# A nanobody against a glutamate among leucines

A glutamate stood out on this binding site, a negative charge on a helix otherwise lined with alanine, leucine and methionine. It belonged to the target, a cytoplasmic protein from Methylomonas, or possibly one domain of it. The binder was a nanobody.

Target sequence: MKPEDLQKLVTLPMPYGKYKGRVIADLPSHYLNWFAREGFPGGELGRLLALMQEMDHNGLKPLLDPLRQAKLFK

Starting nanobody: QVQLVESGGGLVQAGGSLRLSCAASGFTEEIFIMAWYRQAPGKEREWVAAILTIYDITRYADSVKGRFTISRDNAKNTVYLQMNSLKPEDTAVYYCNVFTFGSDGGFRAYWGQGTQVTVSA

In silico complex, binder last:
């Protein structure tokens, strides 16, 4: 995983499940915590979900807000 | 090997200032987030400020906005917290936190030991 992958947290939609279509950074804490308890999926999606869960757990979610705005201006 | 060392804590009167430092050493993985947290007695640990290093994006908890400033050395291995207009409610142990990207495609979080800040009325 690379620093540039942080943009995917605010751009990539959840591909399945209860919150299908919701951007990963907008998933509810309880859903991220469920993955943490039950296991994250494999591959890139799982790594992004794990990073998002950890950032959310530690109150770091506000760091992503400017990335949403930068995406909108590009 | 990997080490986070906080310094700059102490006793200060309300209205005063302190500058905390966190020196990160021994890291071979890329640090992408540097942050400060605090924990007062009997309370849960709370986020204070963070910096996203690749873009120099900073964010602050509402309780410290306008009073605290997070910054880092251009050499990228030391993070600072300048604390101005200190209040007794800022009394806490302050912790440094960093996140790294691992070569295995994951990430790791590291925590310092903490430094005590006490603000007297």
């Amino acid at each position: 995983m690379k620093p540039e992958d942080l943009q995917k947290l605010v751009t990539l939609p959840m591909p399945y499940g209860k919150y299908k279509g919701r951007v990963i950074a907008d998933l509810p804490s309880h859903y991220l915590n469920w993955f943490a308890r039950e296991g994250f999926p494999g591959g890139e999606l799982g790594r992004l979900l794990a990073l998002m869960q950890e950032m959310d757990h530690n109150g770091l979610k506000p760091l992503l807000d400017p990335l949403r705005q930068a995406k909108l201006f590009k | 090997q990997v080490q986070l060392v906080e310094s700059g804590g102490g006793l200060v009167q309300a209205g005063g200032s302190l500058r905390l430092s966190c020196a990160a050493s021994g890291f071979t993985e890329e640090i992408f987030i540097m942050a400060w947290y605090r924990q007062a007695p009997g309370k849960e640990r709370e986020w204070v400020a963070a910096i996203l290093t690749i873009y120099d994006i900073t964010r602050y908890a509402d309780s410290v906005k306008g009073r605290f400033t997070i910054s880092r050395d251009n050499a990228k291995n030391t993070v600072y917290l300048q604390m101005n207009s200190l209040k007794p409610e800022d009394t806490a142990v302050y912790y440094c936190n960093v996140f790294t990207f691992g070569s295995d495609g994951g990430f790791r979080a590291y925590w310092g030991q903490g430094t005590q800040v006490t603000v007297s009325a």

Every structure and binding outcome here was predicted by computer, and none was measured. Numbering runs sequentially along each chain and follows no antibody scheme.

In the starting model, the nanobody's CDR3 loop lay against that glutamate, Glu54, and reached the target's N-terminus. CDR1 and CDR2 covered a hydrophobic patch that included the target's Leu6, Leu63 and Leu67. Each trial changed the best design so far and was compared with it.

## The hydrophobic face

The first trial was Leu52Phe, in CDR2, and predicted binding suffered badly. The binder's leucine had rested against the target's Leu6. With phenylalanine, the complex could not be modelled reliably, so there were no new contacts to inspect. A rigid ring may have been too bulky there. Leucine stayed.

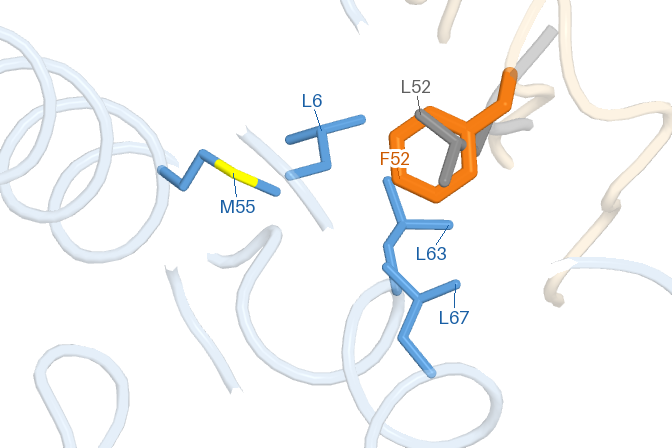
Leu52Phe near the target's Leu6, Met55, Leu63 and Leu67, with the old side chain gray, the new one orange and target residues blue. Throughout, dashed lines are the polar contacts of just the one model drawn; some don't hold up in repeat predictions, and the text doesn't count them.

The predicted affinity of Ala35Phe/Phe107Leu trailed far behind that of the best design so far. In CDR1, Ala35 had only grazed the target's Leu60, while Phe107 in CDR3 had covered the target's Ala50, Leu51 and Glu54. Again no trustworthy arrangement emerged. Crowding at 35 or lost coverage at 107 could have been responsible, and both changes were dropped.

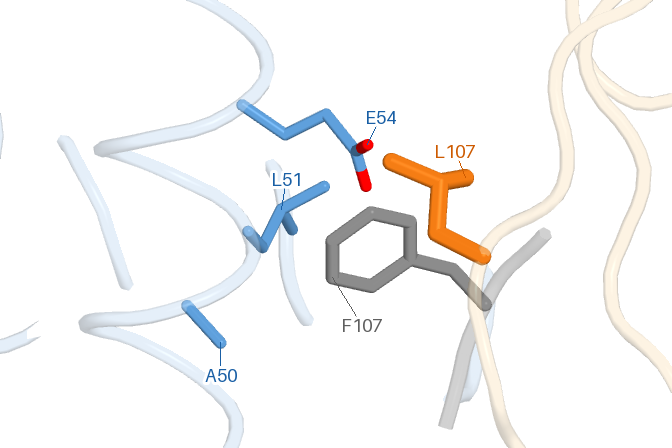
Phe107Leu beside the target's Ala50, Leu51 and Glu54.

## CDR3 along the glutamate's helix

In the Gly106Trp variant, modelled recognition of the target was better. Glycine had hardly reached the target's Arg47, whereas tryptophan lay against both Arg47 and Ala50. A broad ring suits the long stem of an arginine and the open surface over a small alanine, which probably explained the gain. The binder's Phe32 and Ile54 also picked up the target's Pro3 and Glu4, respectively. Trp106 was carried forward.

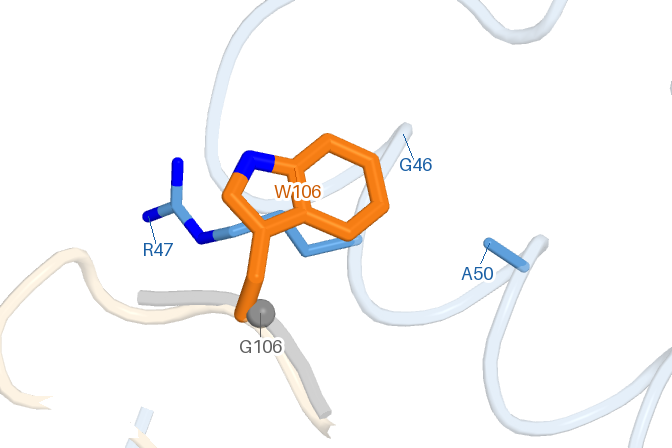
Gly106Trp with the target's Gly46, Arg47 and Ala50.

Next came Phe107His, and the predicted outcome was an improvement. Histidine kept phenylalanine's contacts with the target's Ala50, Leu51 and Glu54, and added a hydrogen bond to Glu54. A ring with a polar edge seemed the better neighbour for a carboxylate. The binder's Trp106 also reached the target's Gly46, although the backbone of binder Gly105 lost a hydrogen bond to Arg47. His107 was kept.

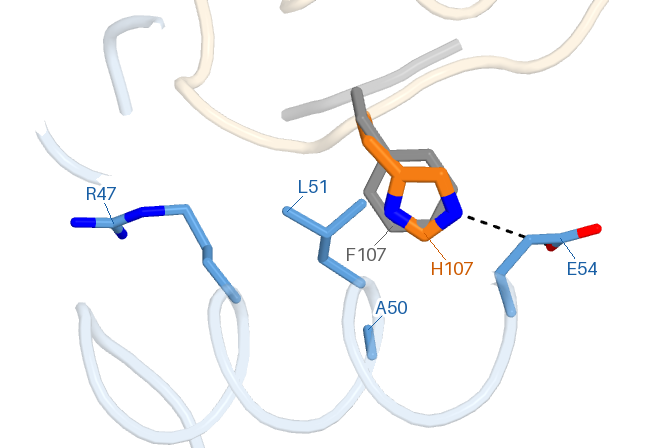
Phe107His among the target's Arg47, Ala50, Leu51 and Glu54.

Honestly, the Phe99Tyr/Arg108Lys mutant looked like a step forward in the predictions. Phe99 had touched the target's Leu51, Glu54 and Leu60. Tyrosine gave up Leu51 but hydrogen-bonded to Glu54, while the binder's His107 lost its own bond to that glutamate. The binder's Leu52 also gained the target's Leu63.

Neither arginine nor lysine at 108 touched the target consistently. That made tyrosine the likelier contributor, though this trial could not separate the two. Both changes joined the best design so far.

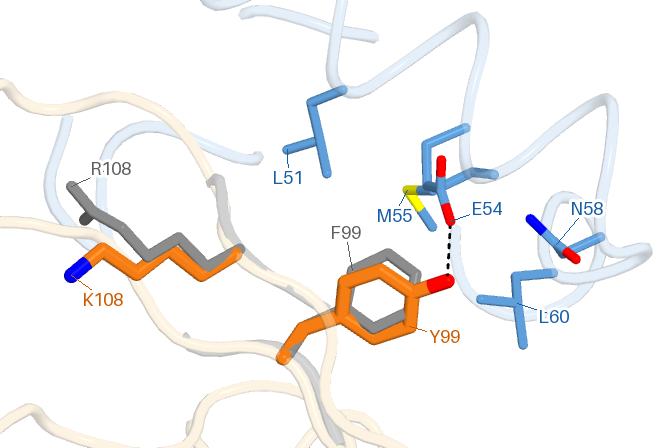
Phe99Tyr/Arg108Lys, with the target's Leu51, Glu54, Met55, Asn58 and Leu60.

As for Tyr99Asp, predicted binding fell sharply. Tyrosine's hydrogen bond to the target's Glu54 and its contact with Leu60 both vanished, and aspartate put a negative charge close to the glutamate's own. Repulsion probably compounded the loss of the ring. Tyr99 stayed.

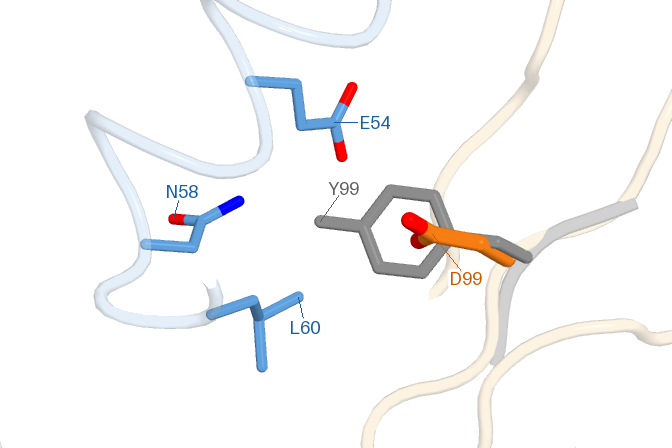
Tyr99Asp near the target's Glu54, Asn58 and Leu60.

## The N-terminus and the central helices

The affinity computed for Phe101Ala/Gly105Asn fell far short of the best design so far. In CDR3, Phe101 had spanned the target's Met1, Lys2, Pro3 and Leu51, but alanine reached only Met1. Gly105 had made a backbone-to-backbone hydrogen bond with Met1. Asparagine also bonded to the Met1 backbone and leaned on the target's Arg47.

The binder's Phe32 and Ile54 lost the target's Pro3 and Glu4 as well. Removing the ring plausibly loosened the hold on the N-terminus, but either change could have contributed. Neither was kept.

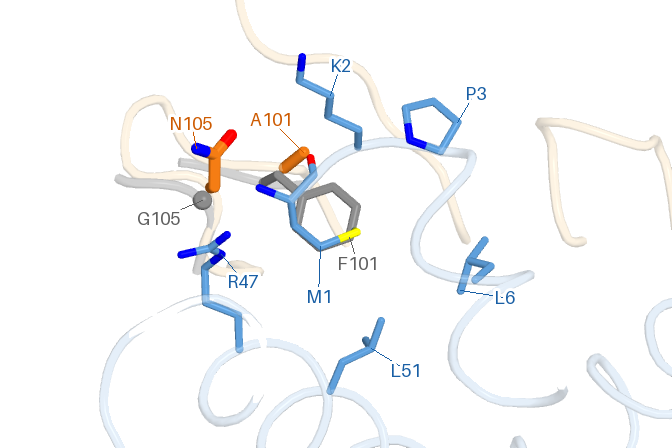
Phe101Ala/Gly105Asn with the target's Met1, Lys2, Pro3, Leu6, Arg47 and Leu51.

In the Ile33Trp variant, predicted recognition was much poorer. This CDR1 isoleucine had sat against the target's Met55 and Leu63. Tryptophan touched Leu51, Met55 and Leu60 instead, and the framework residues Tyr37 and Trp47 stopped nestling against the target's Asn58 and Pro62. The large ring may have wedged the surfaces apart, so its new contacts came at its neighbours' expense. Ile33 remained.

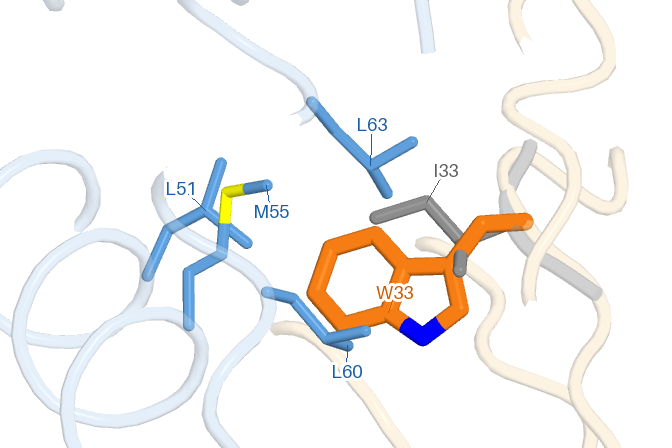
Ile33Trp among the target's Leu51, Met55, Leu60 and Leu63.

The next change was the reversion Trp106Gly, and the result was a steep decline in predicted binding. Tryptophan had by then covered the target's Phe40, Gly46, Arg47 and Ala50, whereas glycine merely brushed Met1 and Arg47. The binder's Gly105 regained its backbone bond to Arg47, which apparently could not replace the lost surface. Trp106 was retained.

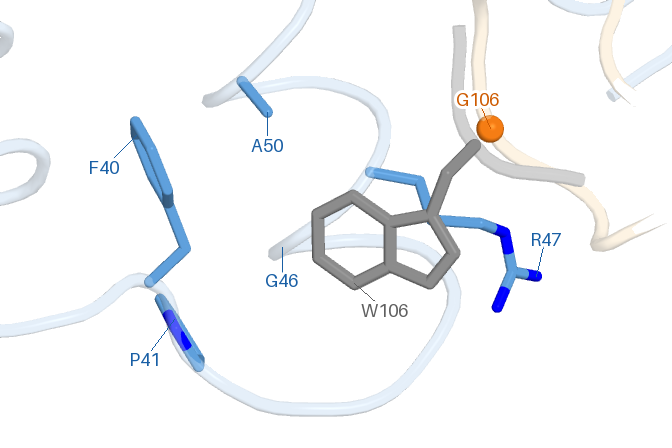
Trp106Gly beside the target's Phe40, Pro41, Gly46, Arg47 and Ala50.

Frankly, the binder's Ala50Trp mutant looked like a long step backward in the model. This CDR2 alanine had touched the target's Leu63, and tryptophan reached both Leu63 and Pro66. However, the binder's Ile33 lost the target's Met55 and Leu63, and its Trp47 lost Pro62. As at position 33, extra bulk seemed to disrupt an already close fit. Alanine stayed.

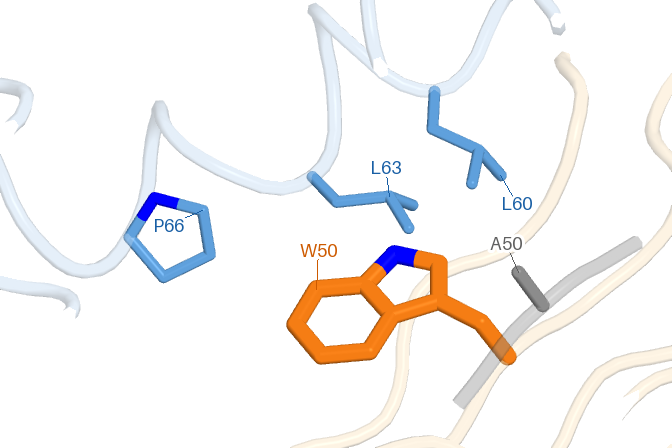
The binder's Ala50Trp with the target's Leu60, Leu63 and Pro66.

With Tyr99His, computed binding suffered heavily. Histidine still lay against the target's Glu54 and Leu60, but it lacked tyrosine's hydrogen bond to the glutamate. Being shorter, it probably could not bring a donor to the same spot. The side chain favored at 107 did not transfer to 99, and tyrosine was kept.

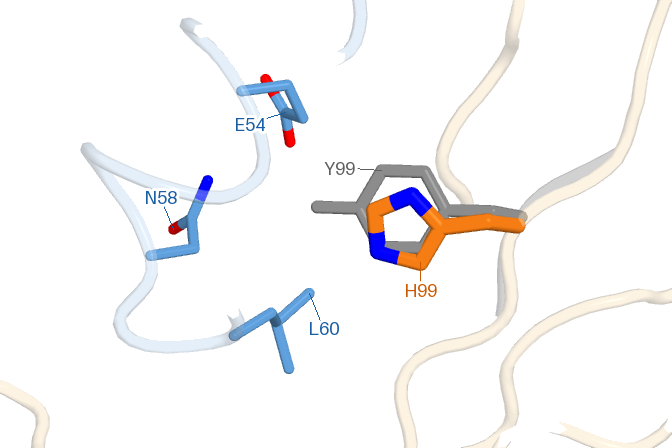
Tyr99His near the target's Glu54, Asn58 and Leu60.

## The rim of the site and the CDR3 contacts

The expected affinity of Arg59Gly trailed that of the best design so far. This CDR2 arginine had hydrogen-bonded to the backbone of the target's Pro62 while lying along Pro62, Leu63 and Pro66. Glycine left only a faint touch on Leu63. Losing both the polar tip and the long stem likely accounted for the drop, and Arg59 remained.

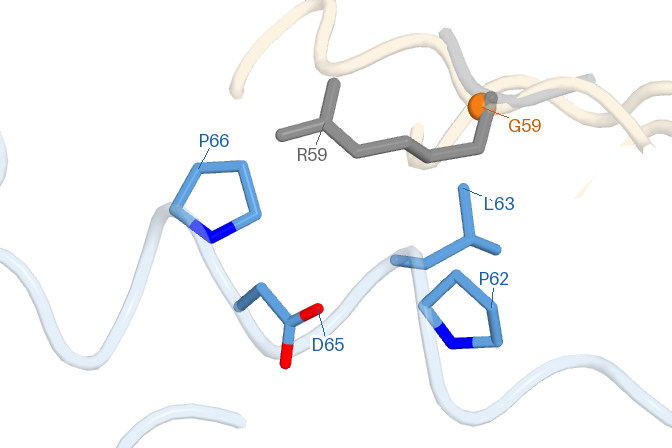
Arg59Gly alongside the target's Pro62, Leu63, Asp65 and Pro66.

In the binder's Ile54Val variant, predicted recognition was essentially intact. The CDR2 isoleucine had touched the target's Pro3 and Glu4, and the shorter valine kept only Pro3. The Glu4 contact therefore seemed to matter little. With no clear gain, isoleucine stayed.

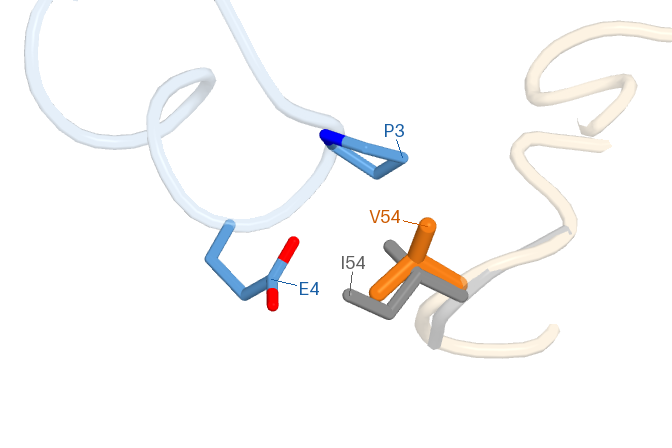
The binder's Ile54Val next to the target's Pro3 and Glu4.

Then came Gly105Leu, and the modelled outcome was a large decline. Glycine's backbone hydrogen bond with the target's Met1 disappeared, and leucine scarcely met that residue. Glycine can adopt backbone angles that other residues find costly, so the loop may have needed that freedom. This also cast suspicion on the asparagine tried there earlier. Gly105 was kept.

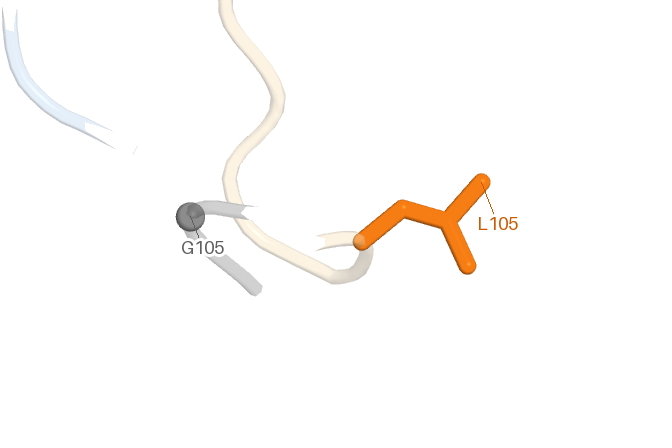
Gly105Leu, with the old binder laid onto the new pose and no target residue close enough to draw.

Honestly, the Tyr99Phe/His107Phe mutant looked like a major setback for predicted binding. Phe99 touched the target's Leu51, Glu54 and Leu60, and Phe107 covered the same residues as histidine had, but neither ring could hydrogen-bond to Glu54. Covering a carboxylate without offering it a partner was the likely cost. The binder's Lys108 was still present and did not rescue the design. Both reversions were discarded.

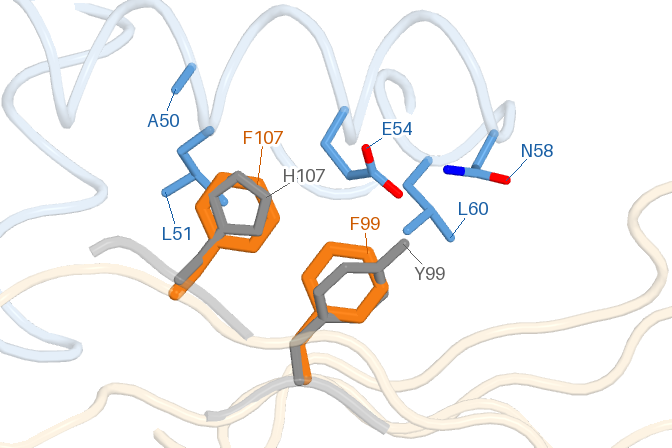
Tyr99Phe/His107Phe around the target's Ala50, Leu51, Glu54, Asn58 and Leu60.

When it came to Phe101Met, predicted binding suffered. Methionine held on to the target's Met1 but let go of Lys2, Pro3 and Leu51, and the binder's Gly105 lost its backbone bond with Met1. A flexible hydrophobic chain apparently could not stand in for a flat ring bridging the N-terminus and the helix. Phe101 stayed.

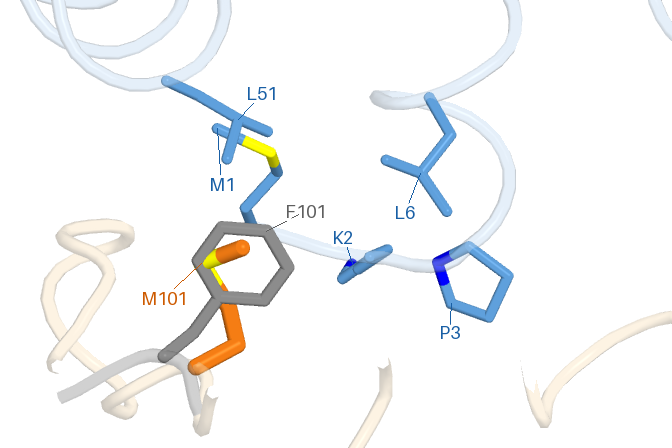
Phe101Met with the target's Met1, Lys2, Pro3, Leu6 and Leu51.

## The whole interface

The best design overall carried Phe99Tyr/Gly106Trp/Phe107His/Arg108Lys, all in CDR3. Its predicted binding was far better than the starting nanobody's, and its interface was modelled with confidence.

Final nanobody: QVQLVESGGGLVQAGGSLRLSCAASGFTEEIFIMAWYRQAPGKEREWVAAILTIYDITRYADSVKGRFTISRDNAKNTVYLQMNSLKPEDTAVYYCNVYTFGSDGWHKAYWGQGTQVTVSA

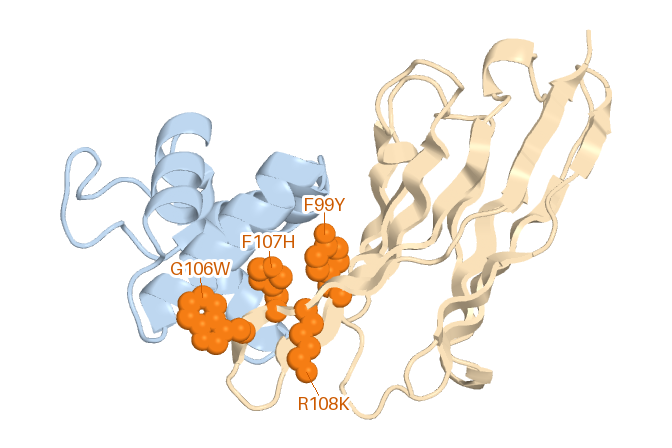
The final complex, with the target pale blue, the binder pale orange and the side chains that differ from the start as orange spheres.

What did this target want from a binder? Around its Glu54, the predictions favored rings with polar groups: tyrosine at binder position 99, hydrogen-bonding to the glutamate, and histidine at 107. They also favored tryptophan at 106 over the target's Gly46, Arg47 and Ala50. At the target's N-terminus, they preferred phenylalanine at binder position 101 and glycine at 105.

On the hydrophobic patch, the predictions favored the binder's modestly sized Ile33, Ala50 and Leu52, with Arg59 bonding to the target's Pro62 backbone. Binder position 54 accepted isoleucine or valine, and no benefit was isolated for lysine at 108. They argued against large rings at binder positions 33, 50 and 52, leucine at 105, aspartate or histidine at 99, and leaving the target's glutamate covered by phenylalanines alone.